Researcher: A tryptophan on a strand near the C-terminus stands out at this site on the target, a DUF3828 domain-containing protein from Leeuwenhoekiella.

The target sequence is: MKKAYFIVLLLAFNVAYSQENEQEKMISRFVLDLFDKSIDPEIVFDEYISTDQEDNLKASATKRKKLVIQIIKETRKNKKDNGWLIPNPEIRKLDDPKVFPYEEVKGLSEIQLQFNTSGEFKDRIYVLTNDKETEILQYFLMSEDKMKIKSFTLFVKAKNSGWFFQY

The starting design, an 83-residue minibinder, is: MEEEFDLSLKLLNPFEDYDPTVVRIFLFLEYLMKKKGFSDEAKKKYLDRLITKIPKYLRNEDADPEEVNQVFVEVLVEVADKE

This is the structural model for those sequences.
């Protein structure tokens, strides 16, 4: 009888732990697929990106999907520092992108993230670091259900004030 | 392309630091319009819609980032949707 409770607790722990890592693994795959020219940009959008949740944007989700697909296409072509996904071209070179919840590594950042009034985004923010885990290379905002990426573009106004550009 | 875009940013705010991400969005927009064959008049029209919003946002902390986001998305979507 007590062994059954212990087994149930272990199973519940493993499920909870697995769920905590789902976003990190998904974003890591997104970074790899983003630069993989063998994968159709529309497939990358459909697998990883959401444009139809929690927004007051006037443009239709269909037109915003077309925009993000174009963004992916142009991001792949960018060979220099004019990439608009991030200013750091090192993202392309990562074989195993390391992704963490922002709150676990926020001490690496001097950017104060600003959020719109619609939500408590802190548990939806993830970051990509370099291999040594000493620098944040990219910020990600997850959708409300945390199943897809809502934005991978961070605008930084003034030196230390950042906000997510939402599509 | 980069020199023309840099001149446009200096006209907006010649003494302010520009965020690299904002500069790259402008470069992306101009590149996209050029690739799609937009006339100089059409490119000026879309750039003018953005020019009035971004310097205000960068200088004025009271500017609403959602309004800036809305203008950027509207322009980018229109340009991306054109043939």
């Amino acid at each position: 009888m007590k062994k059954a409770y212990f087994i149930v607790l272990l199973l519940a722990f493993n499920v909870a732990y697995s769920q905590e890592n789902e976003q990190e693994k998904m974003i890591s795959r997104f970074v790899l697929d983003l630069f993989d020219k063998s994968i159709d940009p529309e497939i990358v959008f459909d697998e990883y990106i959401s444009t139809d949740q929690e927004d007051n944007l006037k443009a239709s989700a269909t037109k915003r999907k077309k925009l993000v697909i174009q963004i992916i296409k142009e991001t792949r072509k960018n060979k220099k520092d004019n990439g608009w996904l991030i200013p750091n071209p090192e993202i392309r070179k990562l074989d195993d992108p390391k992704v963490f919840p922002y709150e676990e590594v926020k001490g690496l950042s001097e950017i104060q993230l600003q959020f719109n009034t619609s939500g408590e985004f802190k548990d939806r923010i993830y970051v990509l670091t370099n291999d040594k885990e000493t620098e944040i290379l990219q910020y990600f905002l997850m959708s409300e259900d945390k199943m897809k990426i809502k934005s991978f573009t961070l605008f930084v106004k003034a030196k230390n004030s950042g906000w997510f550009f939402q599509y | 392309m980069e020199e023309e875009f840099d001149l446009s940013l200096k006209l907006l705010n010649p003494f302010e630091d520009y965020d690299p991400t904002v500069v790259r969005i402008f470069l992306f927009l101009e590149y996209l319009m050029k690739k799609k064959g937009f006339s100089d008049e059409a490119k000026k029209k879309y750039l003018d819609r953005l020019i009035t919003k971004i310097p205000k946002y960068l200088r004025n902390e009271d500017a609403d980032p959602e309004e800036v986001n809305q203008v950027f998305v509207e322009v980018l979507v229109e340009v991306a949707d054109k043939e």

How do we judge substitutions in the binder?

Modeller: Each variant is compared with the running best, initially the starting design. All structures and binding changes are computed predictions, not measurements.

Researcher: What does F28L+E66K do?

Modeller: It is expected to make little difference, so neither substitution is kept. In helix 2, Leu28 retains the phenylalanine's contacts with target Ile71 and Trp84, trading Glu74 for Leu85. In helix 5, Lys66 forms a salt bridge with target Asp55. Gains and losses may cancel.

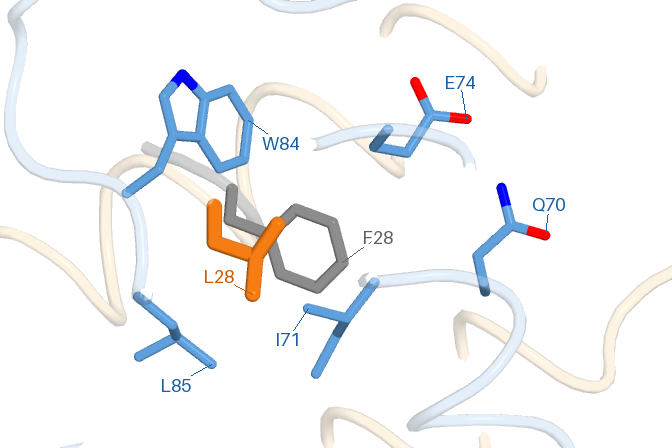
F28L near target Ile71, Glu74, Trp84 and Leu85, with the old side chain gray, the new one orange and target residues blue. Throughout, dashed lines are the polar contacts of just the one model drawn; the text counts only contacts that most of the models share.

Researcher: And N69D+V73W, in helix 5?

Modeller: That pair is computed to be unfavorable. Asp69 keeps the asparagine's hydrogen bond to the target's Gln166 backbone but loses Trp163. Trp73 reaches further than valine, to target Val68, Trp84 and Tyr167, while binder Leu76 loses target Phe165. The added charge or bulk could be responsible.

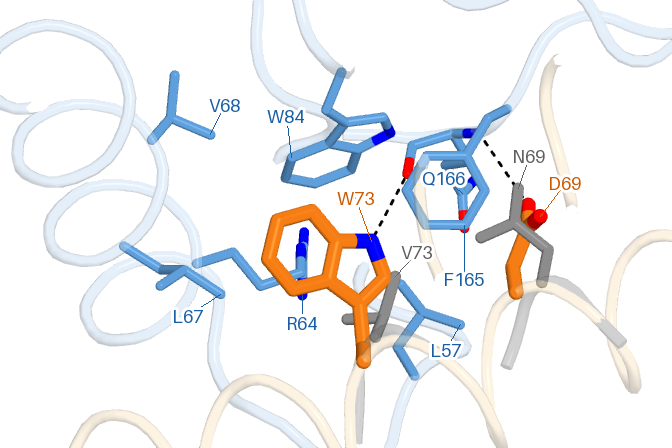
N69D+V73W near target Arg64, Trp84, Phe165 and Gln166.

Researcher: What about V68I?

Modeller: No real change is expected, and valine stays. It rests against target Trp163, which isoleucine only grazes, so the extra carbon seems to add nothing.

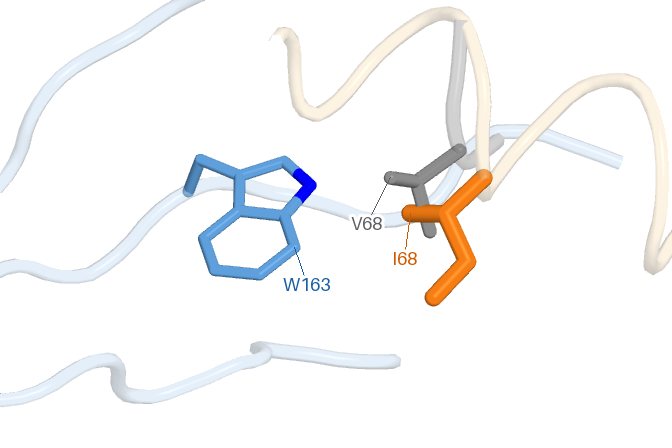
V68I beside target Trp163.

Researcher: How does F28I fare?

Modeller: It is expected to hurt. Binder Phe28 spans target Ile71, Glu74 and Trp84, whereas isoleucine meets only Trp84. Leucine still reached Ile71, so branching close to the backbone may suit this spot poorly.

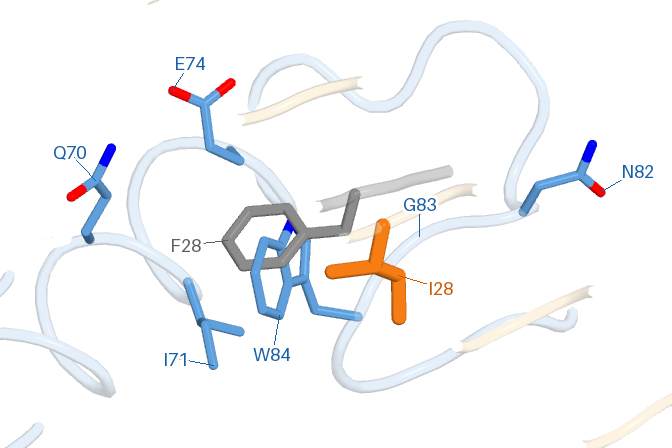
F28I near target Ile71, Glu74 and Trp84.

Researcher: And R24I+I25V, also in helix 2?

Modeller: The computed effect is unfavorable. Arg24 stretches along target Asn82, Gly83, Trp84 and Pro87, but isoleucine keeps only Trp84. Val25 holds target Phe155 and loses Trp84. Shorter side chains probably cover this surface less well, though their effects can't be separated.

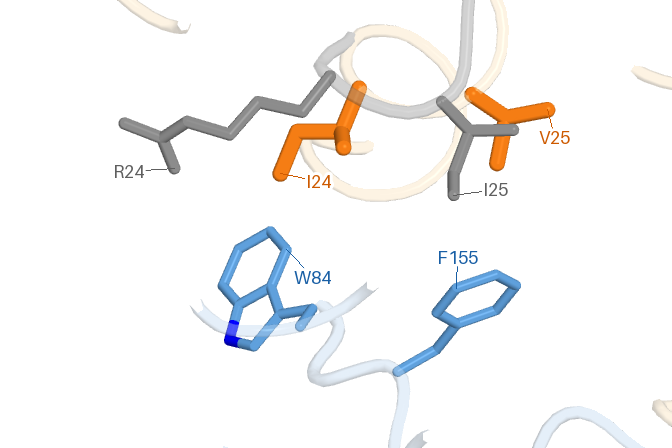
R24I+I25V near target Trp84 and Phe155, with the old binder laid onto the new pose.

Researcher: What happens with L27F?

Modeller: It is expected to help, and becomes the running best. In helix 2, leucine just brushes target Asn82, and phenylalanine brushes Trp84 as well. Such light contacts don't really explain the gain.

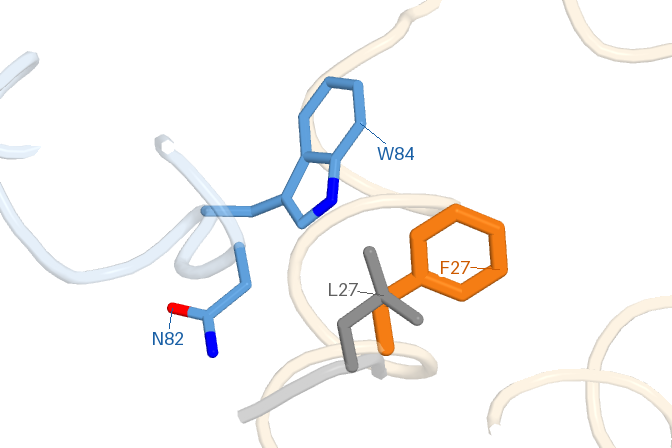
L27F near target Asn82 and Trp84.

Researcher: And Y57I, in helix 4?

Modeller: That substitution is computed to be unfavorable. Binder Tyr57 lies against target Phe155, Lys157 and Trp163, while isoleucine makes no lasting contact. A ring probably supplies the reach and flat face to meet these aromatics and the lysine's hydrocarbon stem.

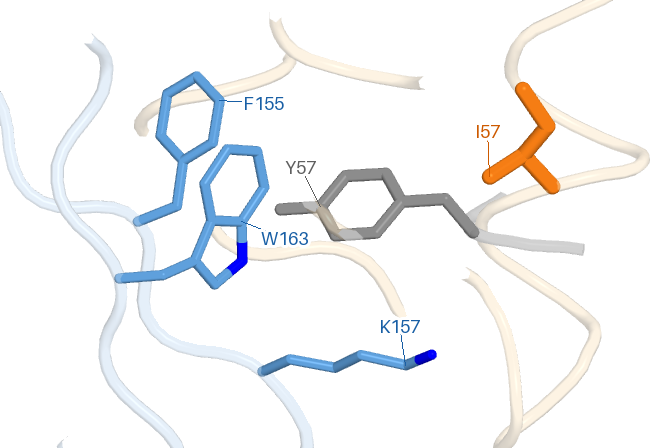
Y57I near target Phe155, Lys157 and Trp163.

Researcher: What does N69W do?

Modeller: It is expected to hurt badly. Binder Asn69 nestles among target Trp163, Phe165 and Gln166, hydrogen bonding to the Gln166 backbone. With tryptophan, the binder can't be placed reliably, perhaps because the ring is too bulky there.

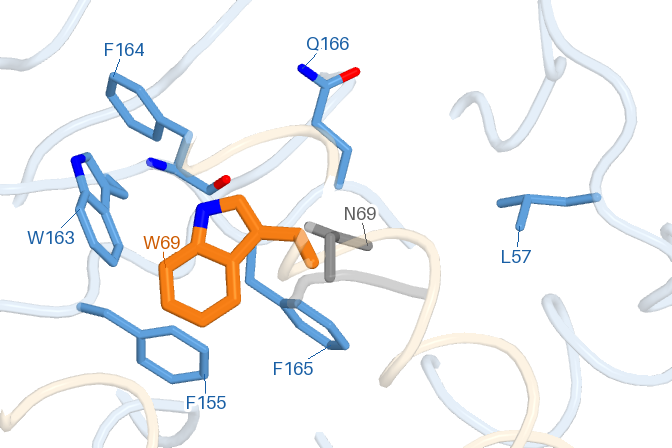
N69W near target Trp163, Phe165 and Gln166.

Researcher: How about E2S+L58V?

Modeller: This variant is computed to be unfavorable. Neither position, in the N-terminal loop or helix 4, steadily touches the target before or after, so the contacts offer no explanation.

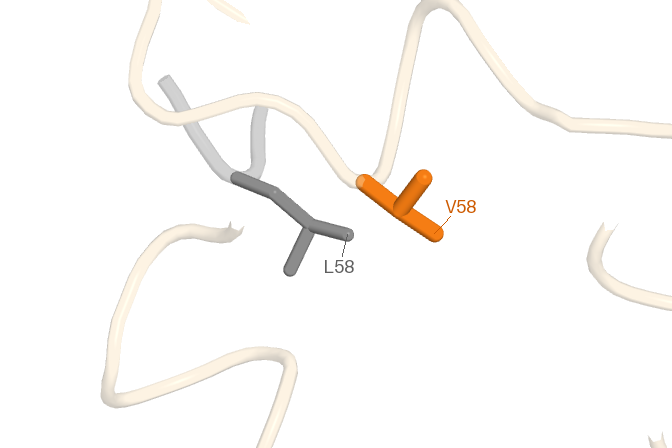
L58V, with no target residue close enough to be drawn.

Researcher: And Y18I+N69H?

Modeller: The computed effect is strongly unfavorable, with no dependable placement of the binder. Its loop residue Tyr18 only skims target Val156, whereas Asn69 is closely engaged. Given the tryptophan result, a ring at 69 is the likelier cause, though Y18I may contribute.

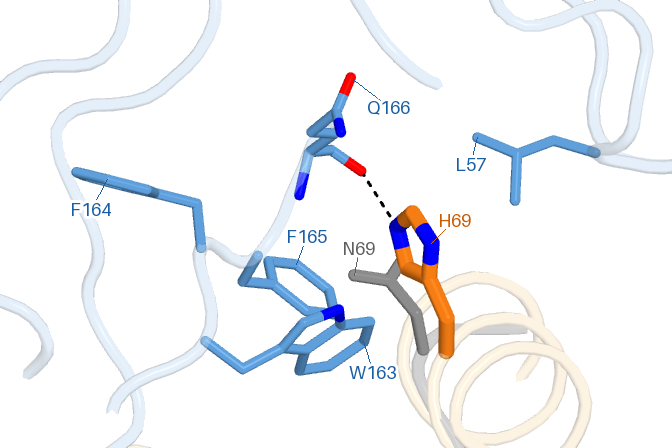
N69H near target Trp163, Phe165 and Gln166.

Researcher: What about I25V+A63I?

Modeller: Together they are expected to hurt. Val25 keeps target Phe155 and trades Leu85 for Trp84, while loop residue 63 loses its faint contact with target Lys157. Binder Thr21 also loses a hydrogen bond to the target's Leu154 backbone. Both variants with Val25 fare worse, but neither isolates it.

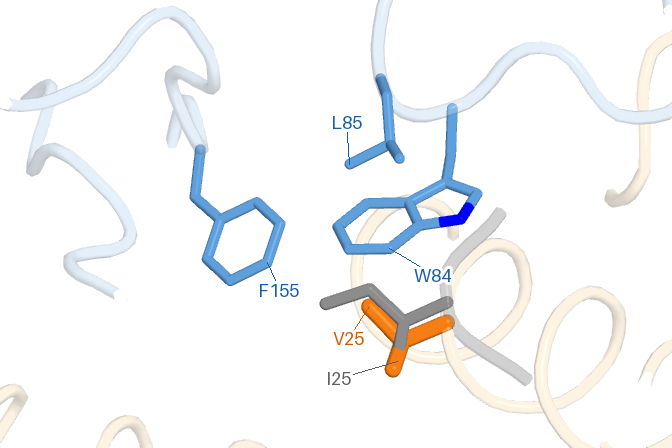
I25V near target Trp84, Leu85 and Phe155.

Researcher: And Y18F+N60R, both in loops?

Modeller: They are computed to be unfavorable. Phe18 loses the tyrosine's light touch on target Val156. Asn60 grazes target Lys157 and Ala158, and arginine only Lys157. Like charges could repel there, but such faint contacts settle little.

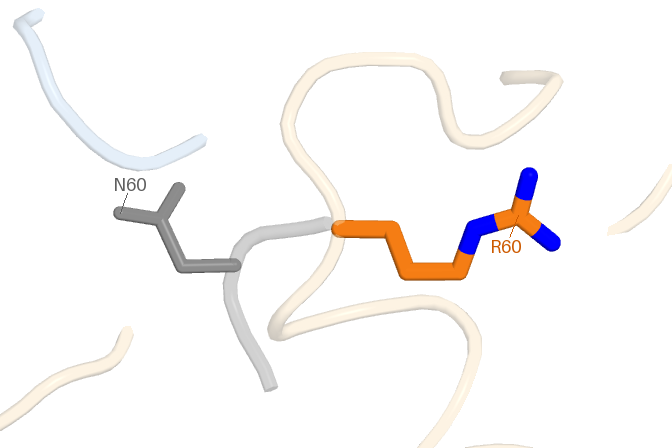
N60R, with the old binder laid onto the new pose and no target residue close enough to be drawn.

Researcher: How does Y57F+A80N fare?

Modeller: It is expected to help, and both substitutions join L27F in the running best. Phe57 stays against target Lys157 and Trp163, loses Phe155, and hydrogen bonds to Lys157 through its backbone. In helix 5, Asn80 keeps alanine's contact with target Leu67, adding Gln70 and a hydrogen bond to the Lys66 backbone. Binder Asp81 gains a salt bridge with target Lys63. The new polar contacts may matter, but neither substitution can be credited alone.

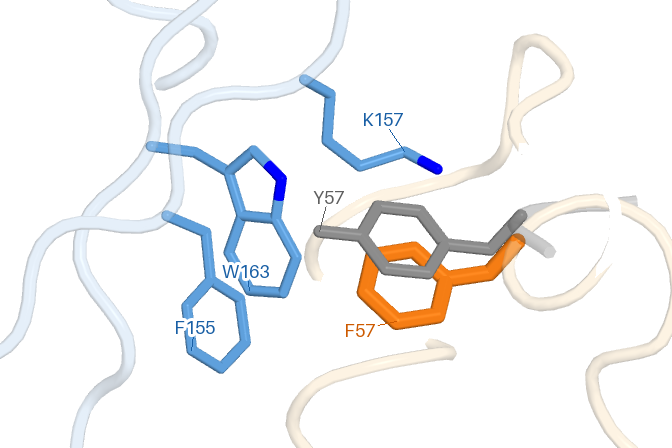
Y57F near target Phe155, Lys157 and Trp163.

Researcher: What does Y31M+P65M do?

Modeller: The pair is computed to be favorable and is carried forward. In helix 2, Met31 gives up tyrosine's hydrogen bond to target Glu74 but still lies against it, and reaches Asn82. In helix 5, Met65 meets target Trp163 as proline did, while binder Phe57 loses that contact. Binder Asp19 and Thr21 gain hydrogen bonds to the target backbone at Val156 and Leu154. The flexible methionines, either or both, may let the binder settle better.

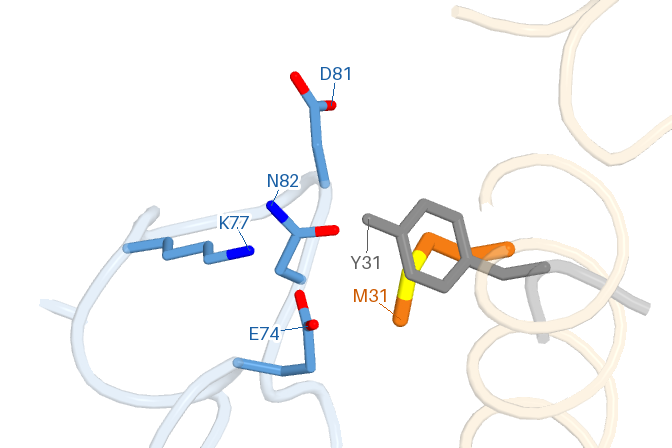
Y31M near target Glu74, Lys77 and Asn82.

Researcher: And T21R+E30F, in helix 2?

Modeller: That is expected to hurt. Thr21 sits against target Phe155 and hydrogen bonds to the Leu154 backbone, whereas arginine loses the bond and only grazes the ring. Position 30 makes no steady contact either way. Losing the short polar side chain is the plausible cause, though it isn't isolated.

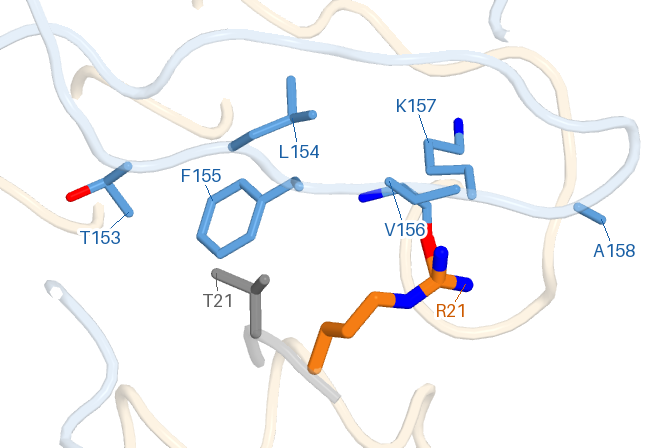
T21R near target Leu154, Phe155 and Val156.

Researcher: Which design is best overall?

Modeller: The one carrying L27F+Y31M+Y57F+P65M+A80N, with a confidently modelled interface and much better predicted binding than the start.

Its sequence is: MEEEFDLSLKLLNPFEDYDPTVVRIFFFLEMLMKKKGFSDEAKKKYLDRLITKIPKFLRNEDADMEEVNQVFVEVLVEVNDKE

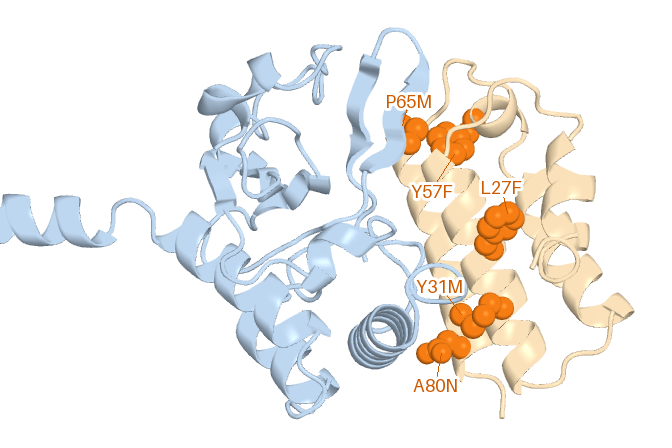
The final complex, with the target pale blue, the binder pale orange and side chains that differ from the start as orange spheres.

Researcher: What does this target want from a binder?

Modeller: The predictions favor nonpolar cover for its aromatics. Binder Val22, Ile25, Phe57 and Phe72 surround target Phe155, Met65 meets Trp163, and Phe72 and Val73 meet Phe165. Against the target's helix, binder Leu76 and Val77 cover Leu67, and Phe28 covers Ile71. They also favor phenylalanine at binder position 27, and long side chains at 24 and 31 beside the target's Asn82 to Pro87 loop.

Small polar residues at binder positions 19, 21, 69 and 80 suit the target's available backbone groups, while binder Lys35 and Asp81 pair with target Glu74 and Lys63. The predictions disfavor isoleucine at binder positions 28 and 57, more tentatively valine at 25 and arginine at 21, and above all a bulky ring in place of Asn69.